Picture a histidine on a strand, with loops to one side and a helix nearby offering both greasy and charged side chains. That is our site, on subunit IIA of a PTS fructose transporter from an unclassified member of the Elusimicrobiota. The structures and outcomes you will hear about all come from computation, and none has been checked at the bench.

Here is the target: MKILDFLAESCVLTELEGKTKKAVVTELVEVLAKKKSQLKNVDKVVEAIMKRESTGSTGIGQGVAIPHAKSEDVTRIVASLGISKAGIDFDSLDGEPVYIIFLMVAPPESISEHLQAIAKISRLLKDKFFRQSLRDAQTPSDIIKIIKEEDEL

And here is our starting point, a helical minibinder of 92 residues: MKKKEKEKLEKFKKEIEKIEKELEGMQKEIKRLEEKFEEHLKGIKDEEEREKQAERYKFKMRILKFIYNNVQQELKELKEILEKIKKEAEKQ

Backbone model:
């Protein structure tokens, strides 16, 4: 599977405006909802993600968070990606701010594809240079190119 | 139980076994990395470099455990679905 199969350029934000965990999650879900075929009920999806976050932060360290949930509001896996220049308090496991937020929503019946997607983005974000390239990117198109090159490997 | 329900039950059982085997492999990988990392840190004399490598290790382990925990949660949900199917089939 390829990350760009579920992450569209229109769902990439190079400068998040939100200042809190819930604000950036909401902002990233709203980006998904701009395509009516992807997601319709923003509040329902945000609530699902925040409920999942309450059981343990997806801010896994080194400036990365991967908020995710299953929701009946999507019929396929969809993702959005946001960069925060200033950093967000995300309750990260290493106590540091988060700068890269990769948000993903999957239908409840998606098991194998959902797990593969989480694993794939998590492994890419392990690489320090990949993370820095995402943070330094000027446009959503630059981010798409960076992901495409790293996901081919 | 109906033939289609038996086939659905067998497909879920096979998926569960596949995921359990994947979790087993991930546990072994986590243990191997813990051992290799401790050996690696012993070889680093410079305290500042040793701390940098320890931070990289901790993050790598958090990623592996993050993936593991998500797979484990999916397995738990599959087992709950399987149990509901079994209970409904037994009542018929």
């Amino acid at each position: 599977m390829k990350i760009l199969d579920f992450l569209a350029e229109s769902c990439v934000l190079t400068e998040l405006e939100g200042k809190t965990k819930k604000a950036v999650v909401t902002e990233l879900v709203e980006v998904l909802a701009k395509k009516k075929s992807q997601l319709k009920n923003v509040d329902k999806v945000v609530e699902a993600i925040m409920k999942r976050e309450s059981t343990g932060s997806t801010g896994i360290g080194q400036g990365v968070a991967i908020p995710h949930a299953k929701s009946e509001d999507v019929t396929r896996i969809v993702a959005s990606l946001g960069i925060s220049k200033a950093g967000i308090d995300f309750d990260s496991l290493d106590g540091e701010p988060v700068y890269i937020i990769f948000l993903m929503v999957a239908p409840p019946e998606s098991i194998s594809e959902h797990l593969q997607a989480i694993a794939k983005i998590s492994r890419l974000l392990k690489d320090k240079f990949f993370r820095q390239s995402l943070r330094d990117a000027q446009t959503p198109s630059d981010i798409i190119k960076i992901i495409k090159e790293e996901d081919e490997l | 139980m109906k033939k289609k329900e038996k086939e659905k039950l067998e497909k879920f059982k096979k998926e569960i076994e596949k995921i359990e085997k994947e979790l087993e492999g991930m546990q072994k990988e986590i243990k191997r990395l813990e051992e290799k990392f401790e050996e690696h840190l012993k070889g680093i004399k410079d305290e500042e470099e040793r701390e940098k490598q320890a931070e990289r290790y901790k993050f790598k382990m958090r990623i592996l455990k993050f993936i593991y925990n998500n797979v484990q949660q999916e397995l738990k949900e599959l087992k709950e679905i399987l149990e509901k199917i079994k209970k409904e089939a037994e009542k018929q």

The binder meets the site mainly with its second helix. Its N70 hydrogen-bonds to that histidine, H68, while its F66 nestles among the target's T58, I60, I66, H68 and I118. Further along, the binder's E74 and E77 form salt bridges with the target's K70. A script picks the mutations, always at binder positions, and each step is compared with the best design so far.

We begin with F to E at position 59, K to Q at 60 and N to L at 70. For binding to the target, these are predicted to be very harmful. No reliable complex emerges, so we reason from the old contacts. The binder's F59 lay against the target's I60, G61, Q62 and K126, and glutamate puts a charge on that partly greasy surface. Leucine cannot hydrogen-bond to the target's H68. Either change could matter.

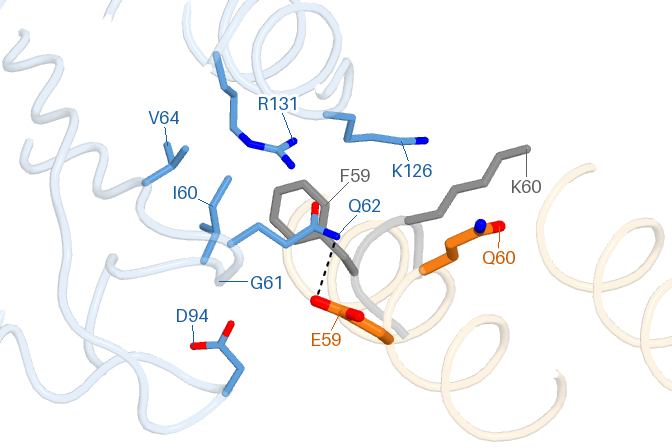
F to E at 59 and K to Q at 60 near the target's I60, Q62 and K126, with old side chains gray, new ones orange and target residues blue. Throughout, dashed lines are the polar contacts of just the one model drawn; only those that persist from model to model count as bonds in the text.

Next come E to K at position 15, F to I at 59, F to L at 66 and N to G at 70. This variant is expected to bind much worse, and its placement is uncertain. Two broad rings give way to smaller side chains, which may leave gaps against the target's I60. Glycine gives up the bond to the target's H68 and tends to destabilize helices.

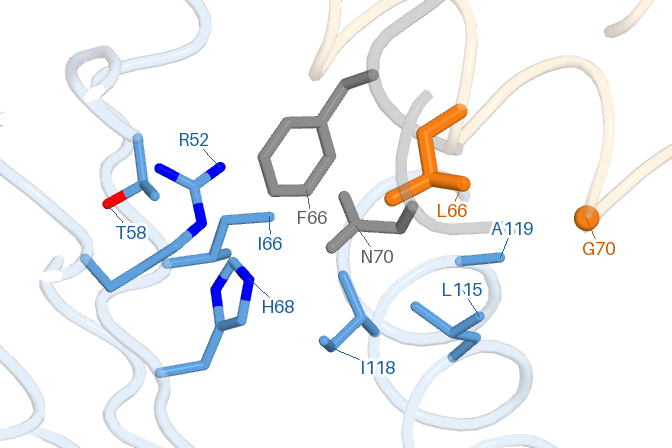
F to L at 66 and N to G at 70, with the target's T58, I66, H68 and I118.

Now take F to M at position 59, I to V at 63 and I to E at 81. The predicted binding is stronger than that of the starting design. Methionine keeps the phenylalanine's partners, perhaps because its flexible chain molds to the loop. Valine still touches the target's S122 and K126 and adds R123, while position 81 makes no lasting contact either way. We cannot divide the credit, and all three mutations go forward.

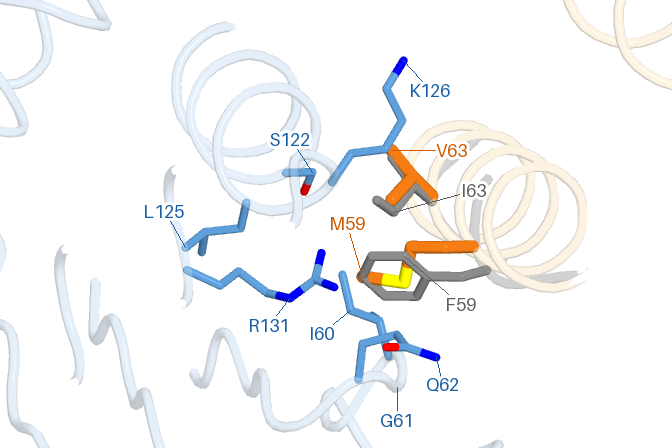
F to M at 59 and I to V at 63, with the target's I60, Q62, S122 and K126.

On that background we try M to I at position 59, R to A at 62, L to R at 64 and F to W at 66. For binding, the computed effect is severely damaging, and the docking becomes unreliable. The binder's R62 had hydrogen-bonded to the backbone of the target's I60 and leaned on L93; alanine is too short for that. Tryptophan may also crowd the hollow that phenylalanine filled.

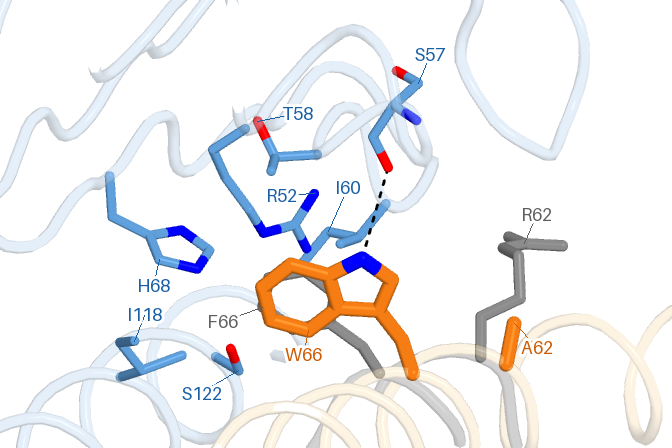
F to W at 66 and R to A at 62, with the target's T58, I60, H68 and I118.

What about M to L at position 59, L to I at 64 and I to V at 67? The variant probably binds far worse, going by a prediction that finds no convincing fit. All three remain hydrophobic, so shape may be the issue. Leucine is branched where methionine is slender, and valine shortens a side chain that rested on the target's A119, S122 and R123.

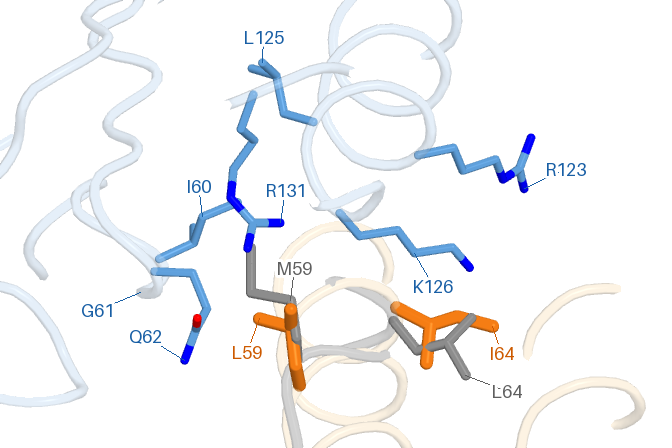
M to L at 59 and L to I at 64, with the target's I60, Q62, R123 and K126.

We turn to K to G at position 60, R to A at 62 and N to H at 70. Here the modelled binding is much weaker than that of the best design so far, with no settled arrangement. Glycine and alanine remove side chains that reached the target's K126, I60 and L93. Histidine can hydrogen-bond, but its ring may not suit the asparagine's place beside the target's H68.

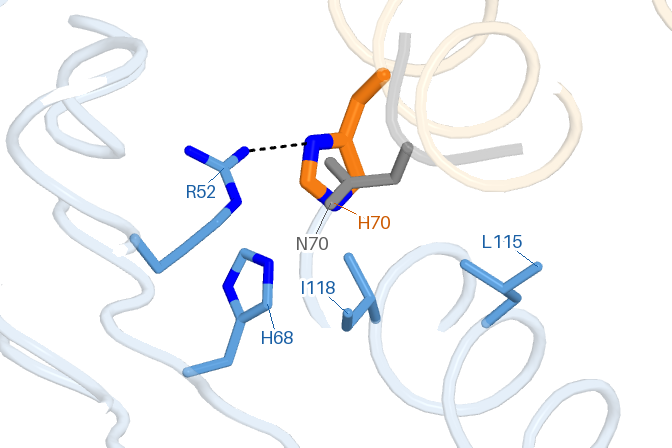
N to H at 70, with the target's R52, H68 and I118.

The next step brings E to L at position 15, E to W at 22 and V to Y at 71. For binding, this set is predicted to be beneficial. Neither glutamate, both on the first helix, held a steady contact. Now leucine meets the target's I111 and S112, and tryptophan spreads over S112, L115 and Q116. Tyrosine stays on L115, as valine did.

The binder's I19 also reaches the target's L115, and its E29 pairs with R123, although its K60 eases off K126 and its N70 off I118. The gain plausibly comes from the first helix covering more hydrophobic surface. We keep all three mutations.

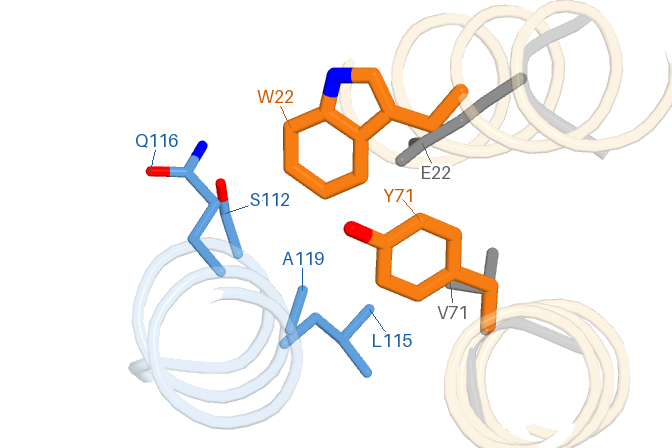
V to Y at 71 and E to W at 22, with the target's S112, L115 and Q116.

From there we make V to Q at position 63, L to Q at 64 and Y to F at 71. The variant is expected to bind much worse, and the model cannot place it dependably. Glutamine brings a longer, polar side chain to where valine fitted against the target's S122, R123 and K126. The binder's L64 only grazed R123, and phenylalanine removes just a hydroxyl, so position 63 is a reasonable suspect.

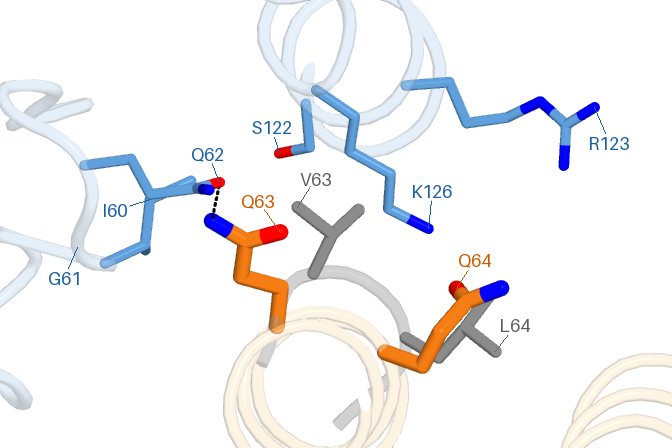
V to Q at 63 and L to Q at 64, with the target's S122, R123 and K126.

Consider E to D at position 29, I to Y at 67 and N to T at 70. Predicted binding falls far below that of the best design so far, leaving no trustworthy complex. Aspartate may be too short for the salt bridge to the target's R123, and tyrosine too bulky against A119 and S122. The binder's N70 by now hydrogen-bonds to both R52 and H68 of the target, which threonine may struggle to span.

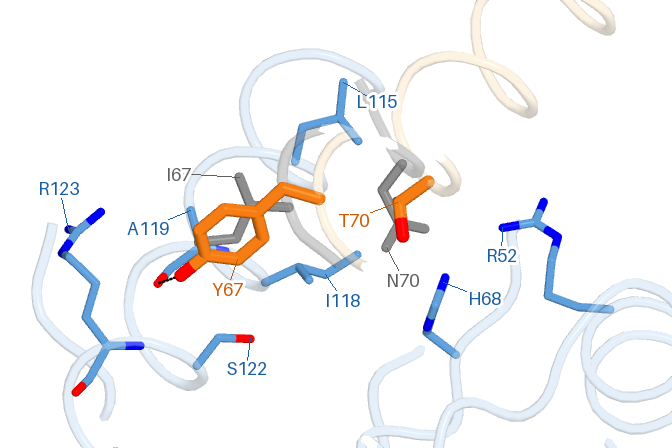
I to Y at 67 and N to T at 70, with the target's R52, H68, A119 and S122.

Then we have K to E at position 4, M to V at 26 and E to S at 74. For binding, these are computed to be very harmful, though we still have a complex to inspect. The binder's E74 formed a salt bridge with the target's K70 and packed against I111 and L115; serine retains only I111. The binder's V63 also loses the target's K126, and its I67 loses S122. Positions 4 and 26 had little or no contact, so the lost glutamate is the likeliest cause.

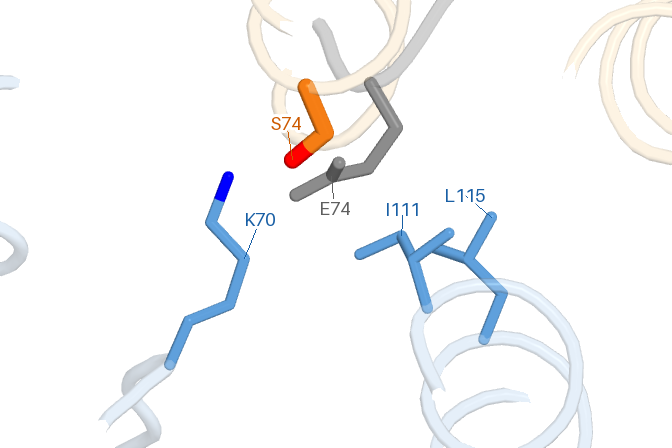
E to S at 74, with the target's K70, I111 and L115.

Now W to H at position 22, K to L at 60 and R to W at 62. This variant probably binds far worse, by the model's account, and has no clear docking position. Histidine offers a smaller, more polar ring to the target's L115. Beside the target's L93, a rigid tryptophan replaces a flexible, charged arginine and may fit poorly.

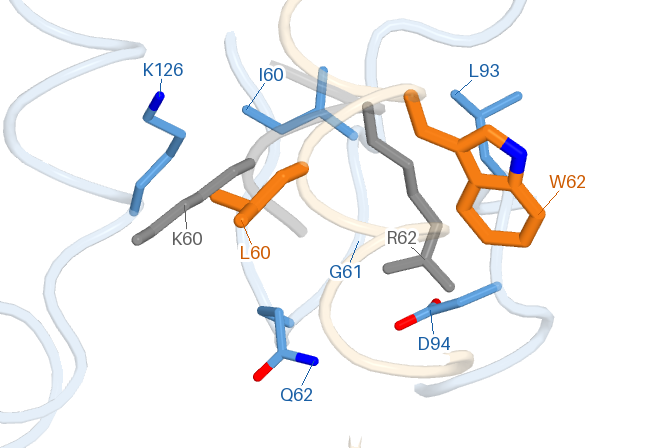
R to W at 62 and K to L at 60, with the target's L93, D94 and K126.

We move to K to Y at position 60, R to K at 62, L to I at 64 and Y to F at 71. The expected binding is much weaker than that of the best design so far, and the geometry is unresolved. The binder's K60 and L64 only brushed the target, lysine keeps the charge beside the target's L93, and phenylalanine keeps a ring for L115. The old contacts do not explain so large a drop.

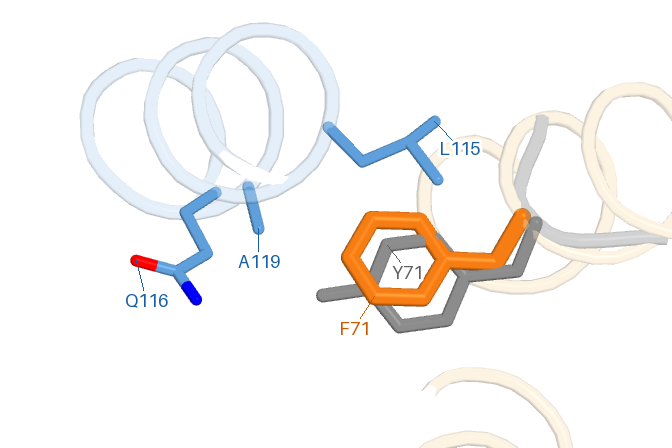
Y to F at 71, overlaid on the earlier design's pose, with the target's L115, Q116 and A119.

Take F to L at position 12, E to K at 55, R to D at 56 and L to I at 75. For binding, the group is predicted to be helpful. Only position 55 touches the target steadily: lysine rests on Q62, which glutamate scarcely reached. The binder's K60 regains the target's K126, and its R62 forms a salt bridge with D94. Meanwhile its M59, V63 and L78 let go of the target's K126, R123 and I111, respectively. A small repositioning may account for the gain, and all four mutations stay.

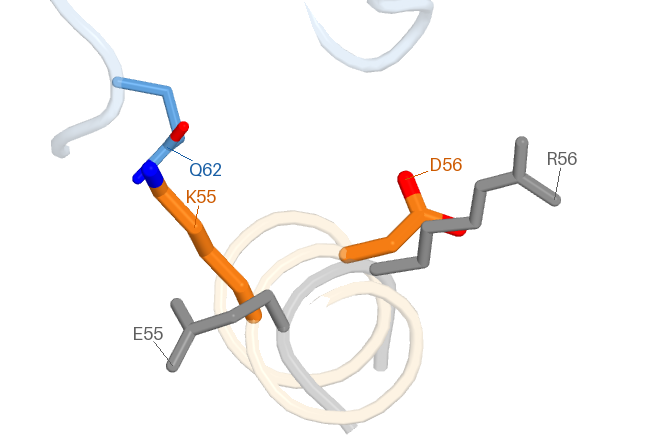
E to K at 55 and R to D at 56, with the target's Q62.

Next are K to R at position 60, R to H at 62, F to W at 66 and N to L at 70. The variant is predicted to bind much worse, without a credible complex. Histidine is shorter than arginine and mostly neutral, a poor partner for the target's D94. Tryptophan may overfill the space by the target's I118, and leucine forfeits the hydrogen bonds to R52 and H68.

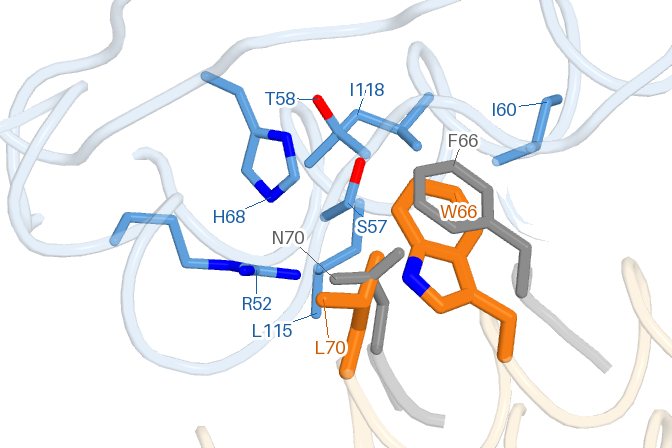
F to W at 66 and N to L at 70, with the target's R52, I60, H68 and I118.

Here are R to M at position 62, F to G at 66, I to M at 67 and Y to E at 71. Modelled binding is far weaker than that of the best design so far, and the binder finds no definite seat. Glycine removes the central ring altogether, methionine cannot pair with the target's D94, and glutamate sets a charge against its hydrophobic L115. Any of these could be costly.

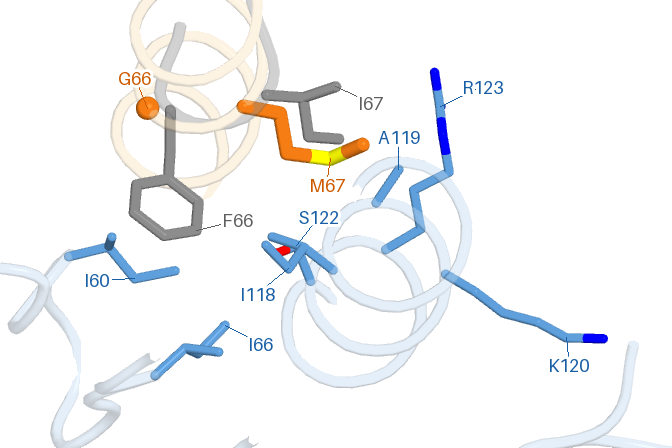
I to M at 67 and F to G at 66, overlaid on the earlier design's pose, with the target's I66, I118, A119 and S122.

We also try W to Q at position 22, K to M at 60, R to I at 62 and I to F at 67. For binding, the predicted effect is very harmful, with the placement again in doubt. Glutamine surrenders the broad cover over the target's L115, isoleucine has no polar group for D94 or the I60 backbone, and phenylalanine may crowd A119.

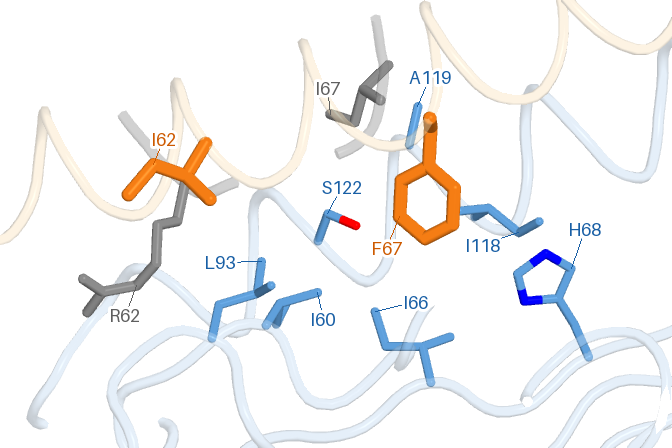
I to F at 67 and R to I at 62, with the target's I60, L93, A119 and S122.

The best design overall is therefore the one that gained L12, K55, D56 and I75, on top of M59, V63 and E81, then L15, W22 and Y71. Its modelled interface is confident, and it is predicted to bind far better than our starting point.

Its sequence is: MKKKEKEKLEKLKKLIEKIEKWLEGMQKEIKRLEEKFEEHLKGIKDEEEREKQAKDYKMKMRVLKFIYNNYQQEIKELKEELEKIKKEAEKQ

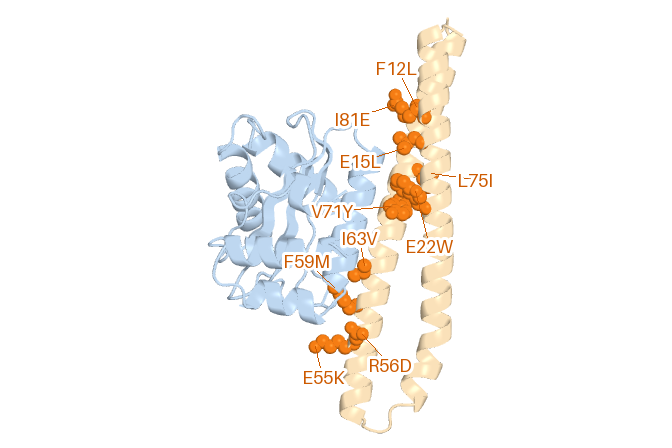
The whole final complex, with the target pale blue, the binder pale orange and side chains that differ from the start as orange spheres.

So what does this target want? Mutations always came in groups, so each preference is an inference. At the center, the predictions favor phenylalanine at binder position 66 and asparagine at 70, the latter bonding to the target's R52 and H68. They favor arginine at 62 for the target's D94 and I60 backbone, and glutamates at 74 and 77 for its K70 and at 29 for its R123.

Around these, they favor well-fitted hydrophobic side chains: methionine at binder position 59, valine at 63 and isoleucine at 67. Leucine at 15, isoleucine at 19, tryptophan at 22 and tyrosine at 71 cover the target's helix around I111 and L115, while lysines at 55 and 60 rest on its Q62 and K126.

The predictions argue against resizing the side chains at binder positions 66 and 67, removing the polar groups at 62 and 70, shortening the acid at 74, or putting charge on the greasy patches. Even swaps that look conservative deserve caution here.